# Side-chain variants of a nanobody against a Pedobacter XRE family regulator

The site on this XRE family transcriptional regulator from Pedobacter posed a mixed chemical problem: aliphatic and aromatic side chains, which favor burial, lay among acidic ones, which need water or a polar partner. A nanobody had to cover the former while accommodating the latter. All structures and binding outcomes described here were computed, not measured.

Target sequence: MKYKEMKLTFGQKFVLLRQIADRTEAETALLLKKRLDSYLKHEADFLYPTEALLRRTASLYGLSYQELLEFGEFD

Starting nanobody: QVQLVESGGGLAQAGGSLRLSCAASGRTSSIKLMAWFRQPPGKEREFVAAGYVRGDLAYYADSVKGRFTISRDNAKNTVYLQMNSLKPEDTAVYYCAASEGILGLSEGDYKYWGQGTQVTVSS

Co-folded model of the target and the binder:
């Protein structure tokens, strides 16, 4: 298993959380109430997520908003 | 219920290497994160490393970065800790832990624990 640097973009957070949850991109977009094409832009860091999307994402993965912001950050 | 069994502990010289294994059994499909903690003599148990079952993200304590590597064989439900460039300070009982959650920064995030395996590093 190859390890990455600890700082993650929002797109990287979306991808990793989806992979950890063992879901497809389409399943995740549906659960977040996003069109698939818009969701894929978030995964690719083409779109900056709104606070509302981040809070919905945190809720989807059982995280608080702060825990989502800190995901992948280890100190 | 999930059972975790550590193995691979023992004696090493400073600068040497050891590989620990942790075999998971039982209802393992809910496990998202597996980790290693250690308890040095006379000290509290401390985080060493954690890795997600899916994906390539792993975390390391600063004291072991660059020396220890966590890895996983999903077919065997086994996580490994490769310990290189061992120091006497690495002497501890090493514990495997597993979580059904996504967070794993502290001891309280882990529901399942092994019984531990002793690692002793001499000068």
């Amino acid at each position: 298993m190859k390890y990455k640097e600890m700082k993650l973009t929002f797109g990287q957070k979306f991808v990793l959380l989806r992979q950890i949850a063992d879901r497809t991109e389409a399943e995740t977009a549906l659960l977040l109430k996003k069109r698939l094409d818009s969701y894929l832009k978030h995964e690719a860091d083409f779109l900056y997520p709104t606070e509302a999307l981040l809070r919905r994402t945190a809720s989807l993965y059982g995280l608080s908003y702060q825990e989502l912001l800190e995901f992948g950050e280890f100190d | 219920q999930v059972q975790l069994v550590e193995s691979g502990g023992g004696l090493a010289q400073a600068g040497g290497s050891l590989r620990l294994s942790c075999a998971a059994s039982g209802r393992t499909s809910s496990i998202k994160l597996m980790a290693w903690f250690r308890q040095p003599p006379g000290k509290e148990r401390e985080f060493v490393a954690a890795g997600y079952v899916r994906g390539d993200l792993a975390y390391y304590a600063d004291s072991v970065k660059g020396r220890f590597t966590i890895s996983r064989d999903n077919a065997k439900n086994t996580v490994y800790l490769q310990m290189n460039s061992l120091k006497p300070e690495d002497t501890a009982v090493y514990y495997c832990a597993a979580s059904e959650g996504i967070l794993g920064l502290s001891e309280g995030d882990y529901k399942y624990w092994g019984q531990g395996t002793q690692v002793t590093v001499s000068s």

Numbering is sequential along each chain, with no antibody scheme applied, and residues belong to the nanobody unless assigned to the target. Each variant was compared with the parent sequence, the best design up to that point.

## 1. Positions 52 and 59

The first variant had phenylalanine in place of Tyr52 and glutamine in place of Tyr59, both in CDR2. Tyr52 had rested against target Ile20 and Phe71, while Tyr59 had touched target Gly72 and Phe74 and hydrogen-bonded to the Gly72 backbone.

It underperformed in silico and was dropped. No reliable binding orientation emerged, leaving open whether the missing hydroxyl at 52 or the missing ring at 59 mattered more.

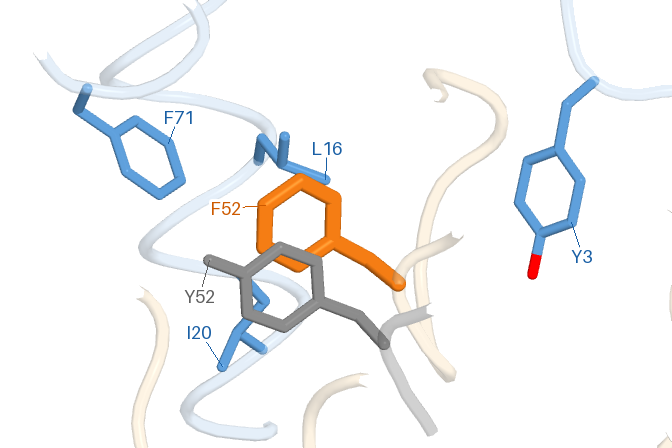
Phenylalanine in place of Tyr52 near target Ile20 and Phe71, with the old side chain gray, the new one orange and target residues blue. Throughout, dashed lines are the polar contacts of just the one model drawn; the text follows the consensus of the predictions, so the two can differ.

## 2. Positions 31 and 55

Valine was introduced in place of both Ile31, a CDR1 residue without a stable target contact, and Gly55, a CDR2 residue that had grazed target Met1 and Gln19.

Computed binding went up sharply, and this became the parent sequence. Val55 lay against target Leu16, Gln19 and Ile20, probably covering nonpolar helix surface that glycine could not, although Val31, still without a partner, may have contributed indirectly. The nanobody shifted: framework Lys65 hydrogen-bonded to the backbone of target Asp75, while Leu57 left target Leu16 and Tyr59 stopped packing against target Gly72.

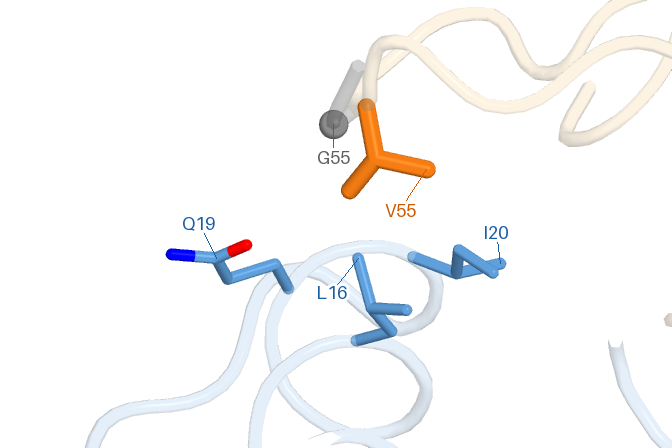
Valine in place of Gly55, with target Leu16, Gln19 and Ile20.

## 3. Positions 105, 107 and 110

CDR3 received tyrosine in place of Leu105, proline in place of Glu107 and phenylalanine in place of Tyr110. Only Leu105 had a steady partner, target Phe74.

The variant outperformed its parent in silico, and all three mutations were retained. Tyr105 merely brushed Phe74, and the other two stayed off the target. The nanobody nevertheless moved, bringing Lys32 onto target Ala21 and Leu103 onto target Phe74 as Ile102 left target Leu17. An altered loop shape, perhaps stiffened by proline, may have been responsible.

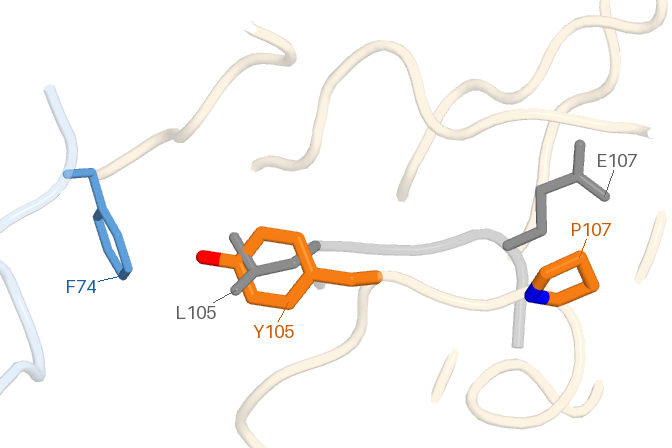
Tyrosine in place of Leu105 and proline in place of Glu107, with target Phe74.

## 4. Positions 55 and 103

This variant carried glycine in place of Val55, which had covered target Leu16, Gln19 and Ile20, and isoleucine in place of Leu103, which had touched target Leu63, Glu67 and Phe74.

Computed binding fell steeply, and the parent was kept. The complex could not be modelled with confidence. Glycine removed a nonpolar side chain, and isoleucine, branching nearer the backbone, may have fitted poorly in leucine's space.

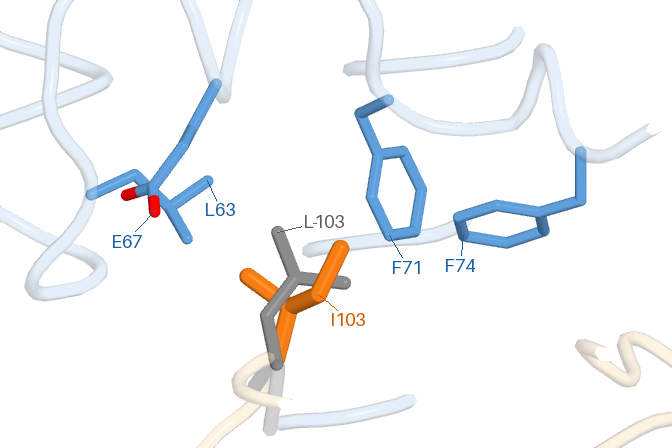
Isoleucine in place of Leu103, superimposed on the parent pose, with target Leu63, Glu67 and Phe74.

## 5. Positions 54, 55 and 103

Glycine in place of Arg54 was combined with glycine in place of Val55 and isoleucine in place of Leu103. Arg54 had lain along target Gln19, Ile20 and Asp22, hydrogen-bonding to the Ile20 backbone and forming a salt bridge with Asp22.

The combination was expected to hurt binding badly and was discarded. Again no dependable orientation was found. Because the other two mutations had already produced that result, arginine's own contribution remained unresolved.

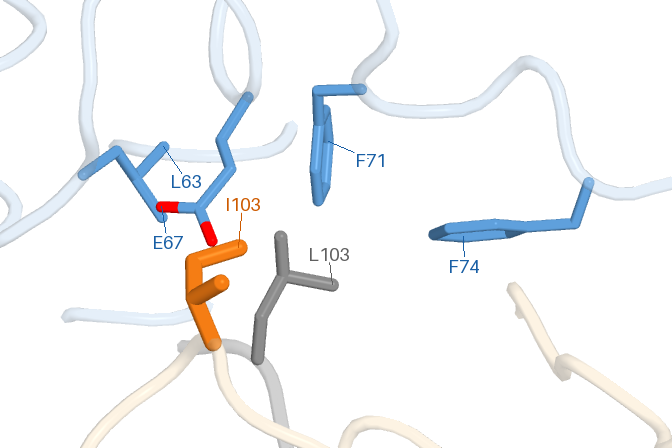
Isoleucine in place of Leu103, overlaid on the parent pose, with target Leu63, Glu67 and Phe74.

## 6. Positions 52, 54 and 103

The mutations were tryptophan in place of Tyr52, tyrosine in place of Arg54 and phenylalanine in place of Leu103. The original residues had engaged target Ile20 and Phe71, the Gln19–Asp22 stretch, and Leu63, Glu67 and Phe74, respectively.

This variant greatly underperformed in silico and was rejected. Its placement on the target was uncertain; crowding by the rings and loss of the salt bridge were both plausible causes.

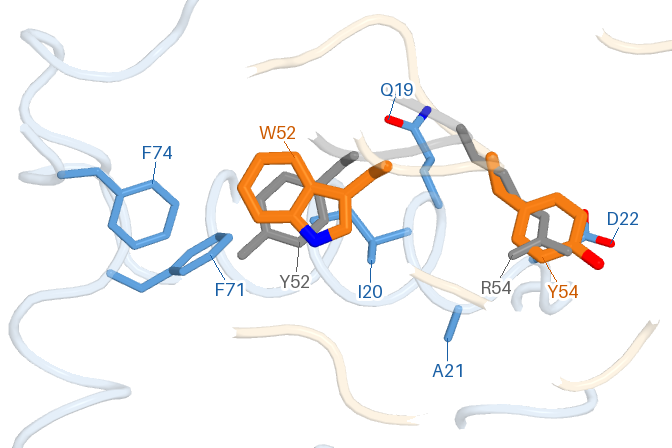
Tryptophan in place of Tyr52 and tyrosine in place of Arg54, with target Ile20, Asp22 and Phe71.

## 7. Positions 59 and 103

Glycine was placed at Tyr59, together with phenylalanine in place of Leu103. Both original residues had touched target Phe74, and the leucine also met target Leu63 and Glu67.

A large drop in computed binding left the parent unchanged. Gly59 scarcely reached Phe74, and Phe103 kept only Glu67. Despite the new ring, the pair covered less of the nonpolar patch, which probably explained the loss.

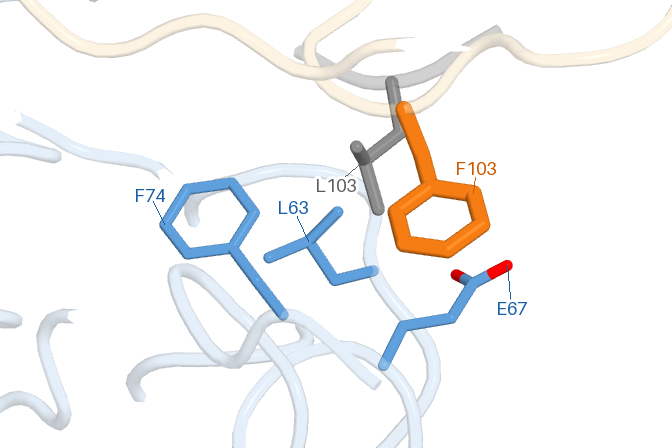
Phenylalanine in place of Leu103, with target Leu63, Glu67 and Phe74.

## 8. Positions 52 and 59

Tryptophan in place of Tyr52 was paired with serine in place of Tyr59. The former tyrosine had contacted target Ile20 and Phe71, the latter target Phe74.

The pair was expected to hurt considerably and was not retained. With no trustworthy model of the complex, excess bulk at 52 could not be distinguished from too little at 59.

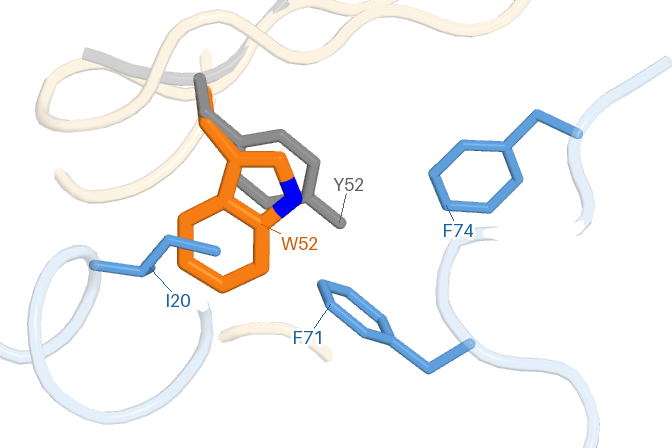
Tryptophan in place of Tyr52, superimposed on the parent pose, with target Ile20, Phe71 and Phe74.

## 9. Positions 54 and 59

Here tyrosine stood in place of Arg54, the salt-bridge partner of target Asp22, and valine in place of Tyr59, the neighbor of target Phe74.

Computed binding went far down, and the variant was set aside. No clear binding mode emerged, possibly because a charge pair and an aromatic contact had been removed together.

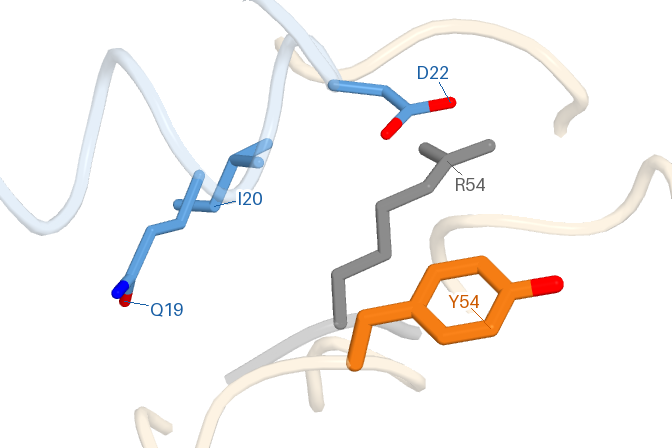
Tyrosine in place of Arg54, with target Gln19, Ile20 and Asp22.

## 10. Positions 30 and 101

CDR1 received glycine in place of Ser30, and CDR3 arginine in place of Gly101. Neither original residue had touched the target consistently.

Computed binding went up, and both mutations entered the parent sequence. Neither new residue found a steady partner, so direct contacts did not explain the gain.

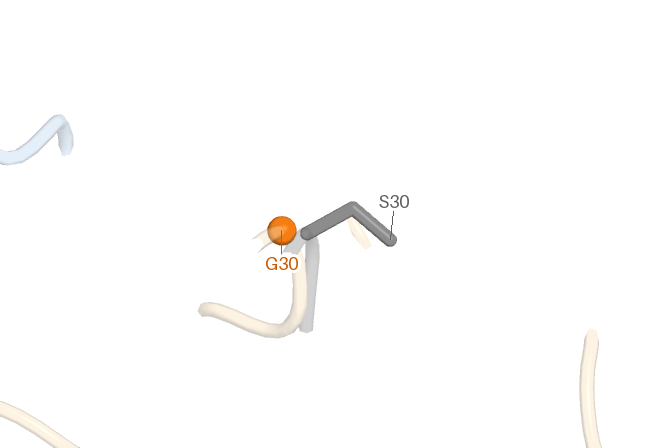
Glycine in place of Ser30, with no target residue near enough to be drawn.

## 11. Positions 59 and 105

The variant had glutamate in place of Tyr59 and phenylalanine in place of Tyr105. Both tyrosines had bordered target Phe74, Tyr105 only marginally.

It underperformed by a wide margin in silico and was dropped. Both new residues packed against Phe74, and Ile102 gained target Leu17 and Phe71, although Lys32 lost target Ala21. A carboxylate beside a nonpolar ring, near the target's acidic C terminus, may have cost more than the added packing returned.

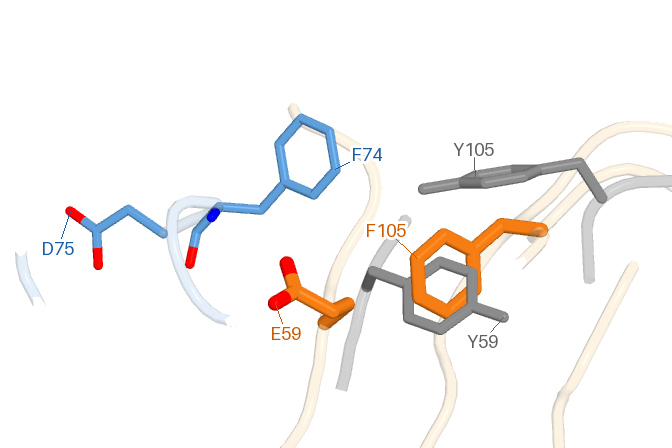
Glutamate in place of Tyr59 and phenylalanine in place of Tyr105, with target Phe74 and Asp75.

## 12. Positions 32 and 54

Methionine in place of Lys32, which had rested on target Ile20 and Ala21, accompanied phenylalanine in place of Arg54, which had made polar bonds to target Ile20 and Asp22.

Computed binding declined markedly, so the parent stayed. Met32 kept both contacts, whereas Phe54 touched only Asp22 and could form neither polar bond. The nanobody shifted, with Ile102 trading target Leu63 for Leu17. Loss of the arginine seemed the likelier cause.

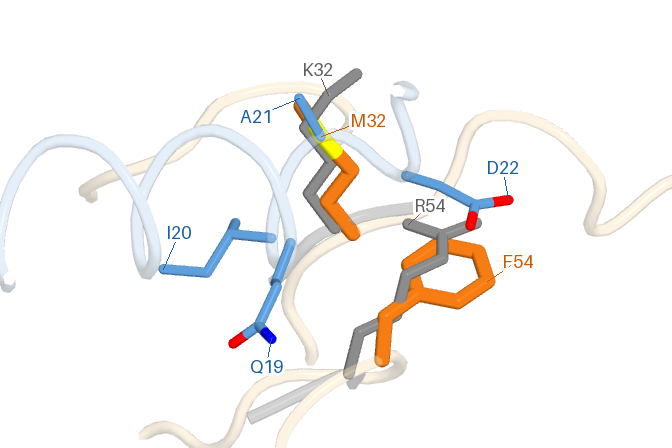
Phenylalanine in place of Arg54 and methionine in place of Lys32, with target Ile20, Ala21 and Asp22.

## 13. Positions 32 and 102

Methionine in place of Lys32 was next combined with valine in place of Ile102. The lysine had touched target Ile20 and Ala21, and the isoleucine target Ile20, Tyr61 and Leu63.

Computed binding was essentially unchanged, and the variant was not adopted. Met32 preserved its contacts, Val102 kept only Tyr61, and Leu57 gained target Phe74. Unless the mutations offset each other, position 32 did not need a charge, which further implicated Phe54 in the preceding variant.

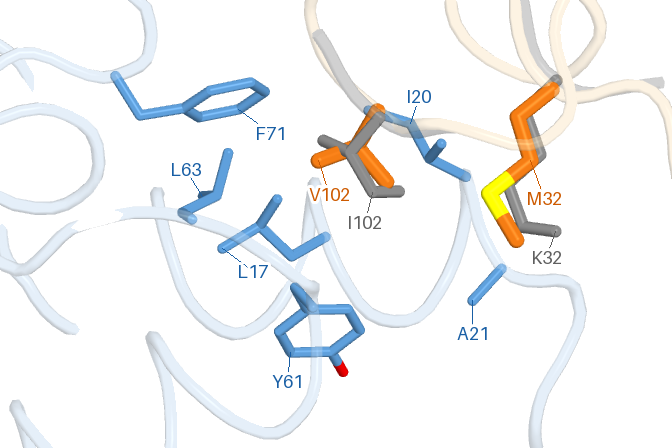
Valine in place of Ile102 and methionine in place of Lys32, with target Ile20, Ala21, Tyr61 and Leu63.

## 14. Positions 57 and 59

CDR2 was given valine in place of Leu57 and histidine in place of Tyr59, residues that had met target Phe71 and Phe74, respectively.

The variant fell far below its parent in silico and was discarded. Val57 exchanged Phe71 for target Leu16 and Phe74, and His59 remained on Phe74. Elsewhere, Tyr52 lost Phe74, Lys32 lost target Ala21, and Arg54 lost its hydrogen bond to the target backbone, suggesting that the smaller side chains had unsettled their neighbors.

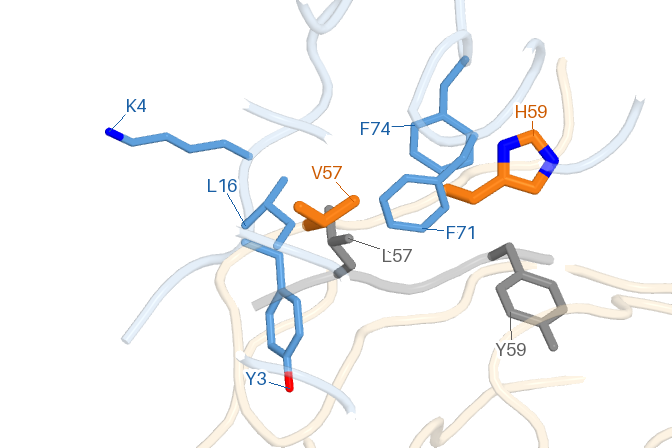
Valine in place of Leu57 and histidine in place of Tyr59, with target Leu16, Phe71 and Phe74.

## 15. Positions 54 and 55

This variant contained lysine in place of Arg54 and isoleucine in place of Val55. Arg54 had spanned target Gln19, Ile20 and Asp22, while Val55 had covered target Leu16 and Ile20.

The mutations were expected to hurt binding and were not kept. Ile55 added Gln19 to its contacts. Lys54 preserved the Asp22 salt bridge but lost Gln19 and the Ile20 backbone hydrogen bond. Charge alone may have been insufficient, since arginine's guanidinium can serve more partners at once, though the extra bulk at 55 could also have mattered.

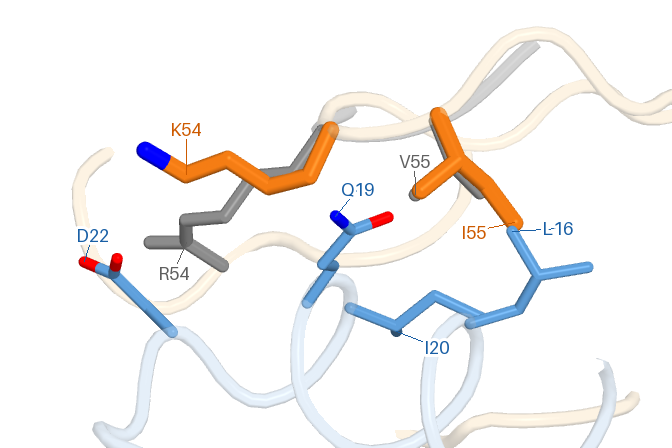
Lysine in place of Arg54 and isoleucine in place of Val55, with target Leu16, Gln19, Ile20 and Asp22.

## 16. Positions 103 and 105

Phenylalanine in place of Leu103 was tested with leucine in place of Tyr105. Leu103 had bridged target Leu63, Glu67 and Phe74; Tyr105 had only skimmed Phe74.

Computed binding dropped substantially, and the parent was retained. Leu105 reached Phe74 and Tyr59 hydrogen-bonded to the backbone of target Gly72, but Phe103 again touched only Glu67, and Arg54 lost its backbone hydrogen bond. The repeated pattern suggested that a flat ring fitted position 103 poorly.

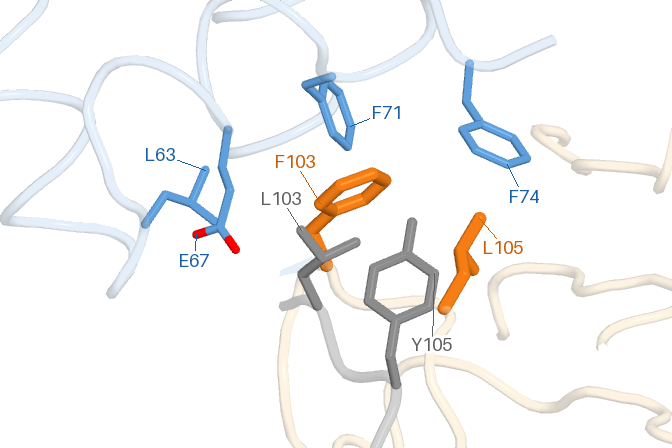
Phenylalanine in place of Leu103 and leucine in place of Tyr105, with target Leu63, Glu67 and Phe74.

## 17. Positions 59 and 103

Serine in place of Tyr59, which had flanked target Phe74, was joined by aspartate in place of Leu103, which had contacted target Leu63, Glu67 and Phe74.

Severe underperformance in silico ruled this variant out. Ser59 still touched Phe74, but Asp103 made only glancing contact with Leu63 and Glu67. Repulsion from that glutamate and reduced nonpolar burial probably both contributed.

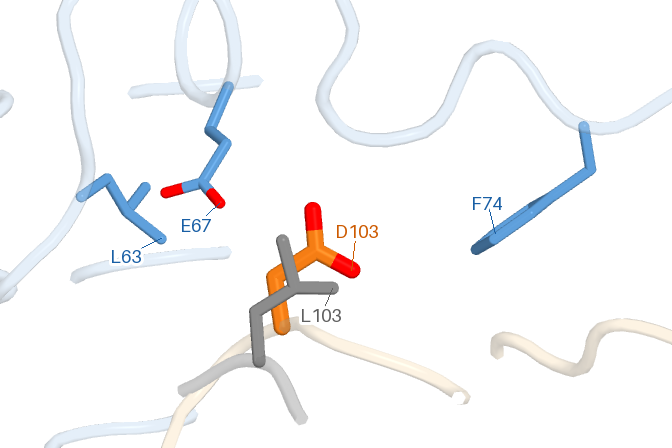
Aspartate in place of Leu103, with target Leu63, Glu67 and Phe74.

## 18. Positions 52 and 102

The variant carried lysine in place of Tyr52 and leucine in place of Ile102. Both original residues had met target Ile20; Tyr52 also touched target Phe71 and Phe74, and Ile102 target Tyr61 and Leu63.

Computed binding went down heavily, and the mutations were dropped. The orientation could not be established. Burying a charge among nonpolar residues was the more obvious suspect, although Leu102 was not tested alone.

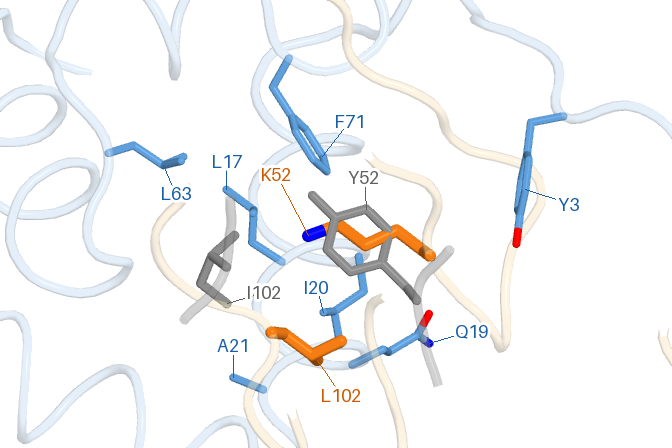
Leucine in place of Ile102 and lysine in place of Tyr52, with target Ile20, Leu63 and Phe71.

## 19. Positions 52 and 103

Phenylalanine in place of Tyr52 was combined with asparagine in place of Leu103. Both original residues had touched target Phe74, the tyrosine alongside target Ile20 and Phe71, the leucine alongside target Leu63 and Glu67.

The variant strongly underperformed in silico and was not adopted. The nanobody shifted, and both positions lost Phe74 while keeping their other partners. Asn103 formed a hydrogen bond to Glu67, which apparently did not compensate for the lost packing.

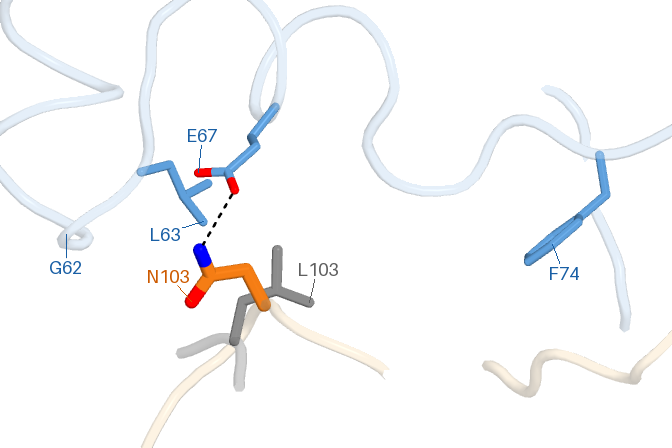
Asparagine in place of Leu103, with target Leu63, Glu67 and Phe74.

## Final design and the preferences of the site

The best design was variant 10, which carried Gly30, Val31, Val55, Arg101, Tyr105, Pro107 and Phe110. It far outperformed the starting nanobody in silico, and its interface was predicted with confidence.

Final nanobody: QVQLVESGGGLAQAGGSLRLSCAASGRTSGVKLMAWFRQPPGKEREFVAAGYVRVDLAYYADSVKGRFTISRDNAKNTVYLQMNSLKPEDTAVYYCAASERILGYSPGDFKYWGQGTQVTVSS

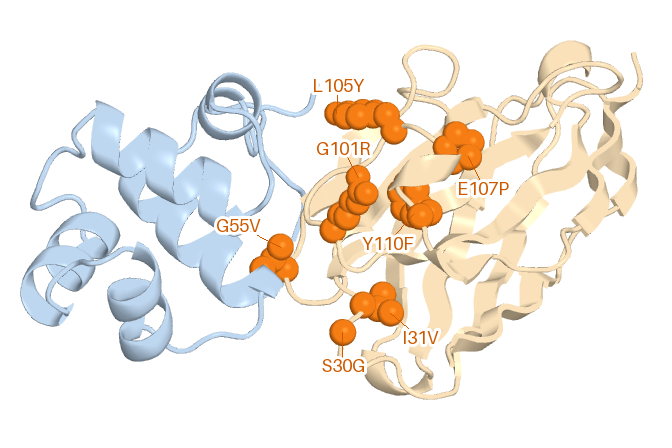
The final complex, with the target pale blue, the nanobody pale orange and side chains that differ from the start as orange spheres.

Because mutations always came in groups, preferences at single positions remained inferences. The predictions favored a nonpolar interface built from CDR2 and CDR3: valine at 55 against target Leu16 and Ile20, tyrosines at 52 and 59 with leucine at 57 around target Phe71 and Phe74, and leucine at 103 across target Leu63, Glu67 and Phe74. They favored arginine at 54, which both paired with target Asp22 and hydrogen-bonded to the Ile20 backbone. Framework Lys65 added contact with target Asp75. Positions 32 and 102, facing target Ile20–Ala21 and Tyr61, appeared more tolerant, accepting methionine and valine together.

The predictions disfavored variants that replaced either CDR2 tyrosine or Arg54, returned 55 to glycine, or put an aromatic, polar or β-branched side chain at 103. Above all, they favored closely fitting nonpolar side chains over the target's hydrophobic patch, with charge kept out of it and paired at its edge.